The target is an alkaline-shock protein from an unclassified Candidatus Sumerlaeota organism: MLGEIKIENEVVAKIASLTAVEVDGIVGLVGKFSIGEMLGRKDVDKGVVVAIDGSSVTINVEVNVEYGINIYDACHRLQRQVKDSVEEMTGLVVDRVNVNVRDILVPPRESKERGHAKTA

The starting design is a 75-residue minibinder: MSELEKETEAVLKELFELIEEYEKLSGEPFIMAREVEIFRERAPESKEREKKKIIRYLKILAVIAKEMIEKAKNQ

Co-folded model of the target and the binder:
């Protein structure tokens, strides 16, 4: 693939990650890579991996969700919103948005049952 | 002017300033400049729901522009 694919992967990953964090019930994206390790990988953004094959786009998103919500509904809204945003902003066709729910998070605000959370 | 129209104009102003900065710094056109123009042309004619989507897209483009500026500074 030519330079456009390189650029498109980076853009698609960013659109997907920024869209995903806006979805109600999504606490955040889960990435295996630190910010420093994501530098230089254009098909990866925190918790998002993009594969483009010709005109077909597959987007993989790994998220934490808020406790007490309808997870199925939130993930469907995530899938729809990511697909729509990428297709409308780039003109690519998104075949699949795969959502992996890593954890269900409870807001540990007042009780300090486990001390303060160290995770971002 | 409605709140959505004010928000659209504010985001477009910021985005064009970022694009100008990127192009001055890098010597290259902003990668999604065509899409910015398409959204700019669609926004005045759009109903409330569509206009909200366009605002979201313009904000995403602003983030992308900021990151491209940072990358250009590090090269």
């Amino acid at each position: 693939m030519l330079g456009e694919i390189k650029i498109e992967n980076e853009v698609v990953a960013k659109i997907a990650s920024l869209t995903a964090v806006e979805v109600d019930g999504i606490v955040g994206l889960v990435g295996k890579f630190s910010i420093g390790e994501m530098l230089g990988r254009k098909d990866v953004d925190k918790g998002v991996v993009v594969a483009i094959d010709g005109s077909s786009v597959t987007i993989n998103v790994e998220v934490n969700v808020e406790y007490g919500i309808n997870i199925y509904d939130a993930c469907h809204r995530l899938q729809r919103q990511v697909k729509d945003s990428v297709e409308e902003m780039t003109g690519l066709v998104v075949d699949r948005v795969n959502v992996n729910v890593r954890d269900i998070l409870v807001p540990p605000r007042e009780s300090k049952e486990r001390g303060h959370a160290k995770t971002a | 002017m409605s709140e959505l129209e004010k928000e659209t104009e504010a985001v477009l102003k910021e985005l064009f300033e970022l694009i100008e900065e990127y192009e001055k710094l890098s010597g290259e056109p902003f990668i999604m400049a065509r899409e910015v123009e398409i959204f700019r042309e669609r926004a005045p004619e759009s109903k409330e729901r569509e206009k909200k989507k366009i605002i979201r897209y313009l904000k995403i483009l602003a983030v992308i522009a900021k990151e491209m500026i940072e990358k250009a500074k590090n090269q």

The site spans two helical stretches of the target and a nearby loop carrying I5 and I7. Target V11, I15, L18 and M89 form a hydrophobic patch, bordered by E10, K14, E22, S85 and E88. The starting binder lays helix 3 across it, with Y57, I60, L61 and V63 on the patch and R56, K53, E67 and K71 forming salt bridges around it. Binder I31, M32 and F39 add contacts from a loop and helix 2. All structures and binding effects described here come from computation, and none has been measured.

## Candidate 1: M32L+E35Y+I38K

M32L+E35Y+I38K is computed to be favorable relative to the starting design. On helix 2, binder E35 only grazes target M89, whereas Y35 rests against M89, T90 and G91 and hydrogen-bonds to the T90 backbone. Binder I38 has no steady partner, but K38 forms a salt bridge with target E88 and a hydrogen bond to its backbone. In the binder loop, L32 touches the target more lightly than M32 does. The new helix 2 contacts plausibly explain the gain, though no substitution is tested alone. All three carry forward as the baseline.

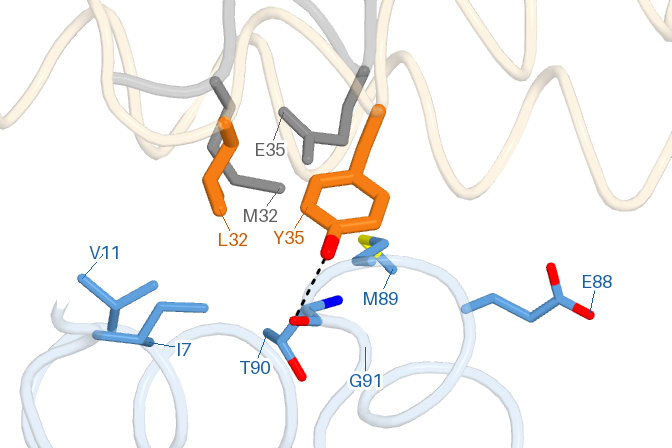
E35Y and M32L are shown near target I7, V11 and E88 to G91, with old side chains gray, new ones orange and target residues blue. The close-ups each come from a single predicted structure, whose polar contacts are dashed; the text counts only contacts that most of the models share.

## Candidate 2: L4V+Y57R+M68L

L4V+Y57R+M68L is predicted to be very harmful. In the baseline, binder Y57 lies against target S85, E88 and M89, while binder L4 and M68 have no steady target contact. The variant cannot be placed reliably, so lost ring packing cannot be separated from effects on the binder's own helices. The baseline stays.

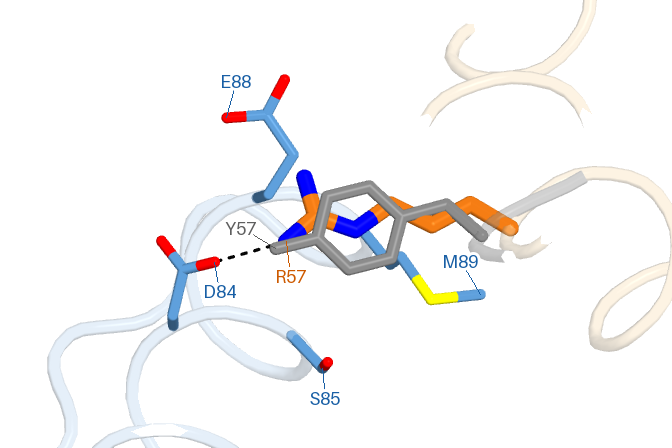
Y57R is shown with target D84, S85, E88 and M89.

## Candidate 3: R34D+A43G+E48K

R34D+A43G+E48K is expected to hurt and is dropped. Binder R34, on helix 2, leans on target I5, a contact the shorter aspartate does not make. Binder positions 43 and 48 have no steady partner before or after. Binder Y35 also loses target G91, and K38 loses its backbone hydrogen bond, suggesting that helix 2 sits less snugly.

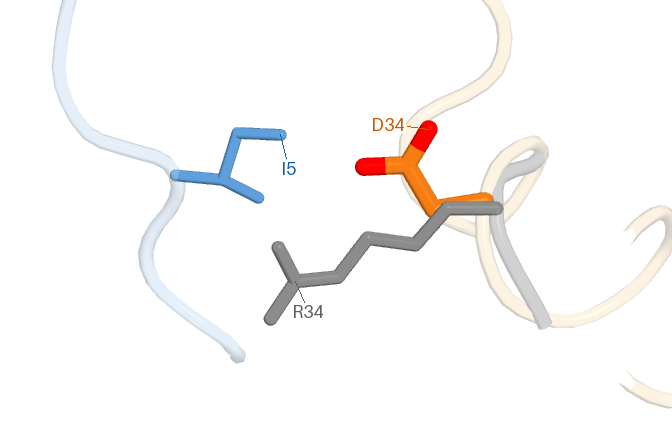
R34D is shown beside target I5.

## Candidate 4: I31P+S46K+Y57R

With I31P+S46K+Y57R, the design is expected to be a weaker binder. Binder P31 gives up the isoleucine's contacts with target I5 and I7, and loop position 46 remains off the interface. Like the tyrosine, R57 lies along target E88 and M89, and it hydrogen-bonds to S85. Binder Y35 shifts from target T90 and G91 toward E88, while L32 gains target V11 and T90. The losses may outweigh the gains, but no single cause is isolated. The baseline is unchanged.

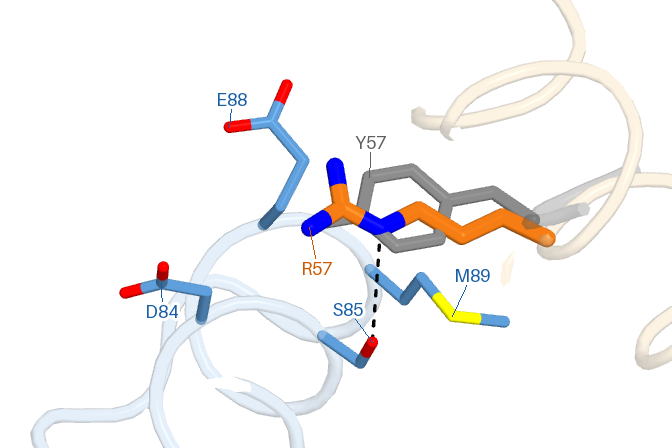
Y57R appears among target D84, S85, E88 and M89.

## Candidate 5: K38H+F39L+I64T

K38H+F39L+I64T is computed to be strongly unfavorable and is discarded. No dependable bound arrangement emerges, so only the old contacts offer clues. Binder K38 pairs with target E88, F39 covers E88 and M89, and I64 meets target I15. A mostly neutral histidine is a poor salt-bridge partner, and leucine and threonine offer less hydrophobic surface than the residues they replace. Any of these could contribute.

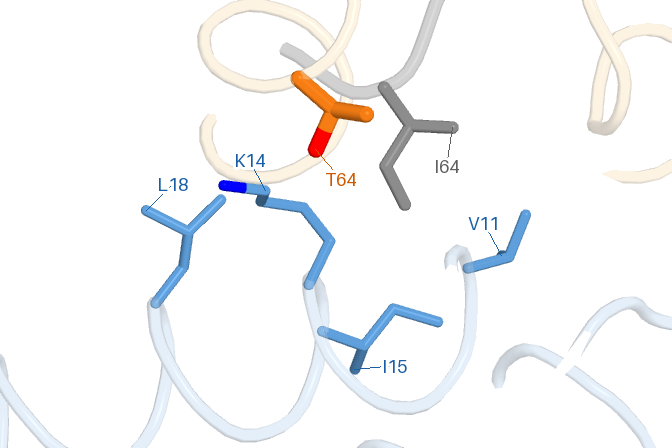
I64T is shown with target V11, K14, I15 and L18.

## Candidate 6: I31V+L32I+F39E

I31V+L32I+F39E is expected to hurt considerably. Binder V31 no longer reaches target I5 and I7, although I32 settles against target V11. Binder E39 loses the phenylalanine's contacts with target E88 and M89, and E88 also loses its salt bridge to binder R42 and its backbone hydrogen bond to K38. An acid probably suits neither the nonpolar methionine nor the like-charged glutamate. The baseline holds.

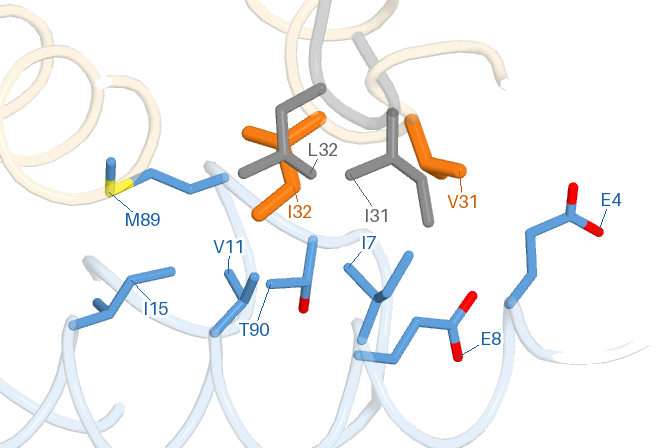
L32I and I31V are shown near target I7, V11, I15, M89 and T90.

## Candidate 7: Y57F+K59E+E67Q

A much weaker binder is expected from Y57F+K59E+E67Q, which is not kept. All three sit on binder helix 3. Phenylalanine retains the ring that meets target S85, E88 and M89 but lacks the hydroxyl, and glutamine removes the charge that pairs with target K14. Binder K59 has no steady contact to lose. The missing salt bridge is a reasonable suspect, but the modelled complex is too uncertain to confirm it.

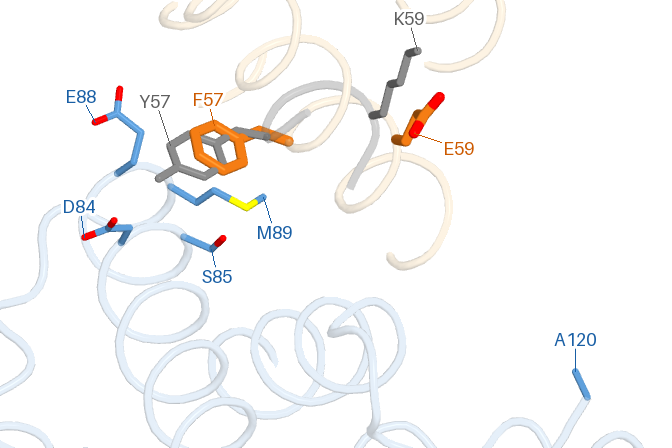
Y57F and K59E are shown with target D84, S85, E88, M89 and A120.

## Candidate 8: R42A+Y57M+L61Q

R42A+Y57M+L61Q is predicted to be markedly harmful. Alanine removes the salt bridge from binder loop residue R42 to target E88. Binder M57 keeps the tyrosine's partners and adds target D84, while Q61 still contacts M89, now with a polar amide. Binder I60 slips from target I15 toward T19. A lost charge pair and poorer cover of the hydrophobic patch may outweigh a new salt bridge from binder K53 to target D84. Nothing carries forward.

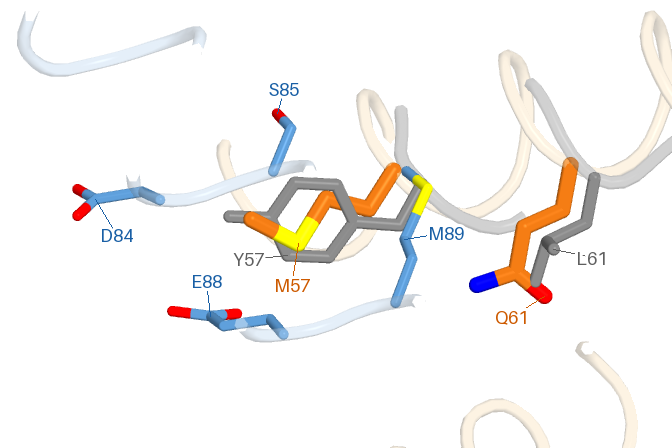
Y57M and L61Q appear beside target D84, S85, E88 and M89.

## Candidate 9: Y57I+K59R+E67K

Y57I+K59R+E67K is computed to be highly unfavorable, leaving the baseline in place. The binder finds no convincing placement. Isoleucine replaces the broad ring lying on target S85, E88 and M89, and K59R conserves charge at a position without steady contact. E67K turns the partner of target K14 into a like charge, so repulsion is one likely contributor.

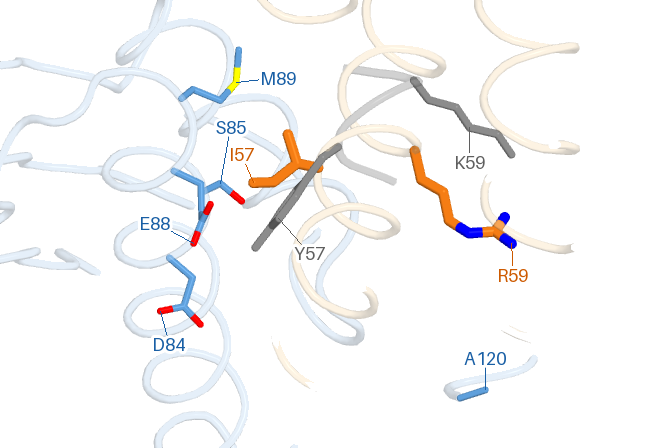
Y57I and K59R are shown with target D84, S85, E88, M89 and A120.

## Candidate 10: I31P+Y57R+L61S

I31P+Y57R+L61S is predicted to be helpful and becomes the baseline. Binder P31 only skims the target, in place of the isoleucine's packing on I5 and I7, and S61 has just a glancing contact with target M89. Binder R57 hydrogen-bonds to target S85 and retains the packing on E88 and M89. Meanwhile binder L32 closes onto target I15 and M89, and Y35 trades T90 and G91 for E88.

Candidate 4 shares I31P+Y57R but has S46K instead of L61S. Perhaps the small serine makes room for L32 to reach the patch, although a cost from S46K could also contribute to the difference.

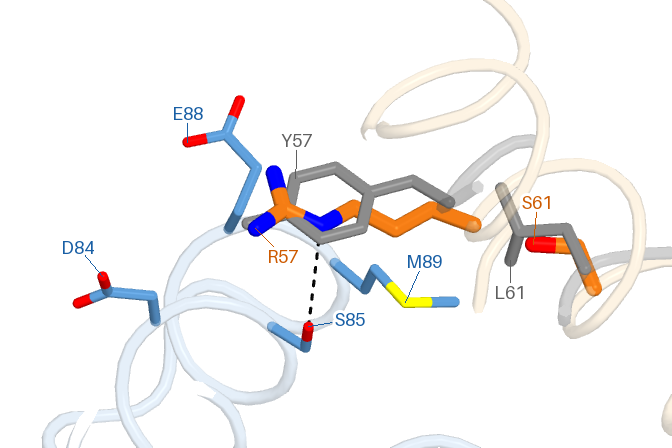
Y57R and L61S are shown near target D84, S85, E88 and M89.

## Candidate 11: L4V+E45K+R49E

L4V+E45K+R49E is expected to hurt relative to the new baseline and is set aside. None of these binder positions holds a steady target contact before or after. The salt bridge from binder K38 to target E88 disappears, which may matter, but the contacts do not explain how these substitutions cause that.

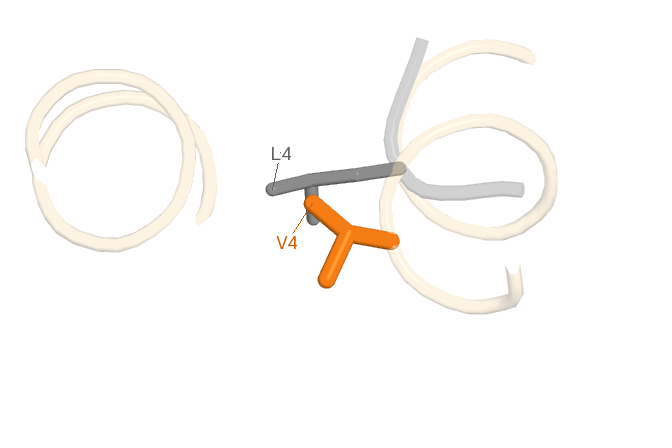
L4V is shown with no target residue close enough to be drawn.

## Candidate 12: Y35V+R57K+E67L

Y35V+R57K+E67L is expected to be a far weaker binder. Binder V35 keeps target M89 but loses E88. Binder K57 swaps the hydrogen bond to target S85 for a salt bridge with E88, which also gains binder R42 and loses K38. Binder L67 touches target K14 but cannot pair with its charge. The new salt bridges apparently do not compensate for these losses, and the baseline stands.

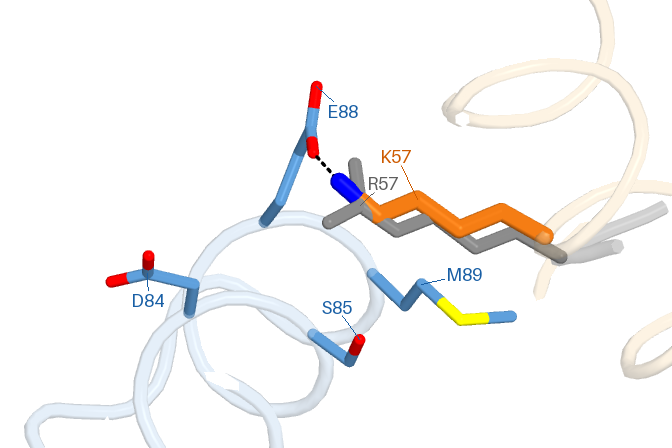
R57K is shown with target D84, S85, E88 and M89.

## Candidate 13: Y35W+E67R+M68A

Y35W+E67R+M68A is computed to be very unfavorable and is not adopted. Binder W35 contacts target E88 and M89 as the tyrosine does, and position 68 stays off the interface. The clearest change is at binder position 67, where a salt bridge with target K14 gives way to two neighboring positive charges. That repulsion is a plausible cause, though the other substitutions may share the cost.

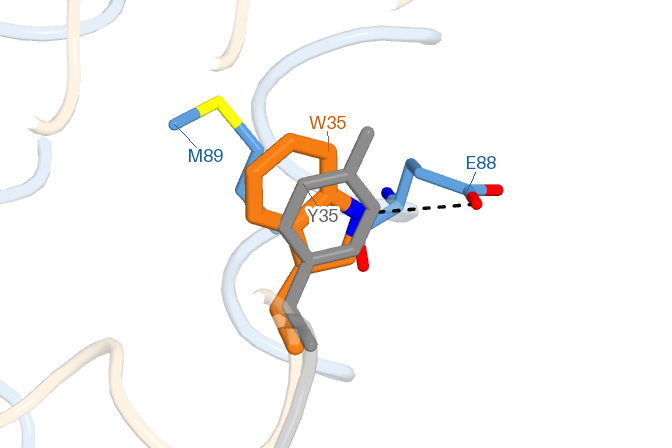
Y35W appears beside target E88 and M89.

## Candidate 14: L32E+K38R+R56E

L32E+K38R+R56E is predicted to be severely harmful, so the baseline remains. Without a trustworthy complex, the explanation rests on the old contacts. Binder L32 sits on target V11, I15 and M89, where a charge would be costly to bury. Binder R56 lies against target E22, which could repel a glutamate. K38R keeps the charge that pairs with target E88 but changes its geometry.

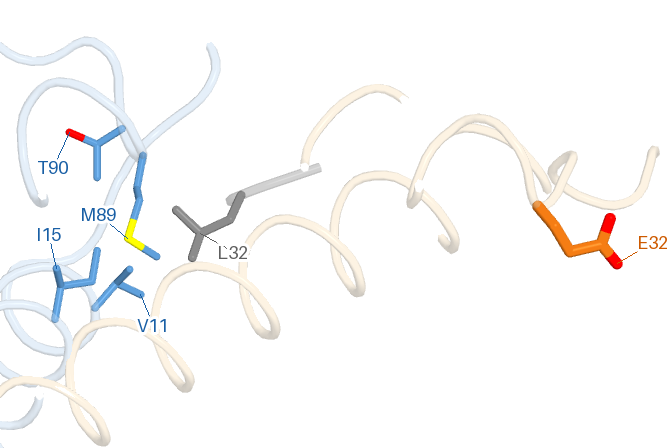
L32E is shown with target V11, I15, M89 and T90, with the variant laid onto the baseline's pose.

## Candidate 15: L32F+I60M+E67K

L32F+I60M+E67K is expected to hurt greatly and is dropped. Its position on the target is unresolved. Binder L32 and I60 together cover target V11, I15, L18 and M89, and their replacements, though hydrophobic, may fit less well. E67K again reverses the charge facing target K14.

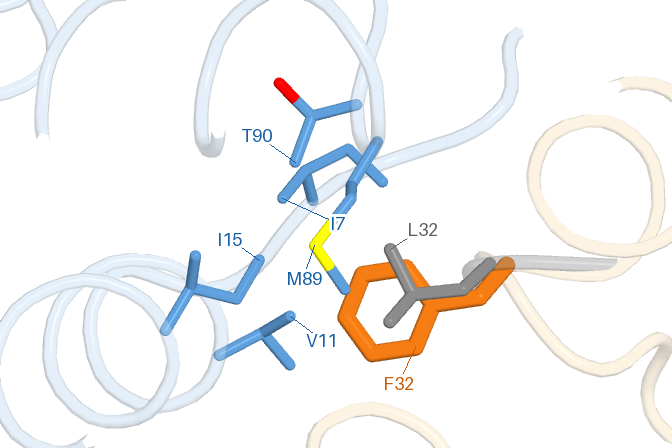
L32F is shown near target I7, V11, I15, M89 and T90, with the variant superimposed on the baseline's pose.

## Candidate 16: L32Y+R57K+S61K

L32Y+R57K+S61K is computed to be strongly unfavorable, and the baseline is retained. No reliable binding arrangement is found. Tyrosine at binder position 32 and lysine at 61 would bring bulk and polar groups toward the patch around target M89, possibly crowding it. Lysine at 57 may also forfeit the hydrogen bond to target S85, as it does in candidate 12.

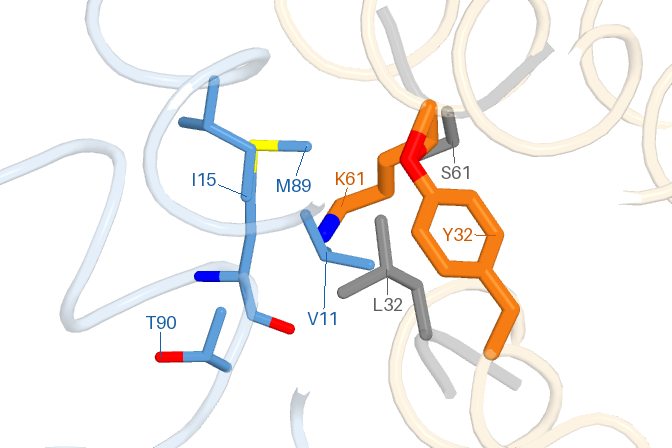
L32Y and S61K are shown with target V11, I15, M89 and T90, with the variant overlaid on the baseline's pose.

## What the predictions favor

The best design is candidate 10, which carries I31P+M32L+E35Y+I38K+Y57R+L61S relative to the start. Its interface is modelled with confidence, and it is expected to be a much stronger binder than the starting design.

Its sequence is: MSELEKETEAVLKELFELIEEYEKLSGEPFPLARYVEKFRERAPESKEREKKKIIRRLKISAVIAKEMIEKAKNQ

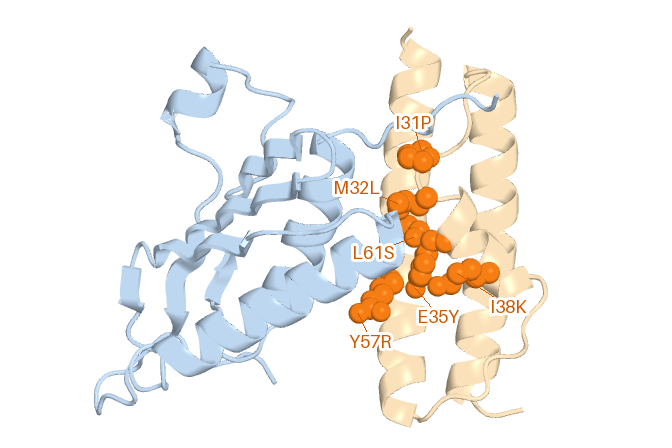
The whole final complex is shown with the target pale blue, the binder pale orange and the side chains that differ from the start as orange spheres.

At the center, the predictions favor aliphatic side chains: binder L32, I60, V63 and I64 cover target V11, I15, L18 and M89. Beside them, binder Y35 and R57 lie over target E88 and M89, with the arginine hydrogen-bonding to S85. Context matters here, since R57 appears in a favorable candidate only alongside both P31 and the small S61.

At the rim, they favor complementary charges, with binder K38 opposite target E88, binder E67 opposite target K14, and binder K71 opposite target E10. The long side chains of binder R34 and R56 rest on target I5 and E22, respectively.

They disfavor charged or aromatic residues at binder position 32, long polar ones at 61, and acids at 34, 39 or 56. Every candidate that removes the negative charge at 67 is predicted to be much weaker. Because each substitution is tested in combination, these preferences are inferences, and together they point to a closely fitted hydrophobic center bordered by matched charges.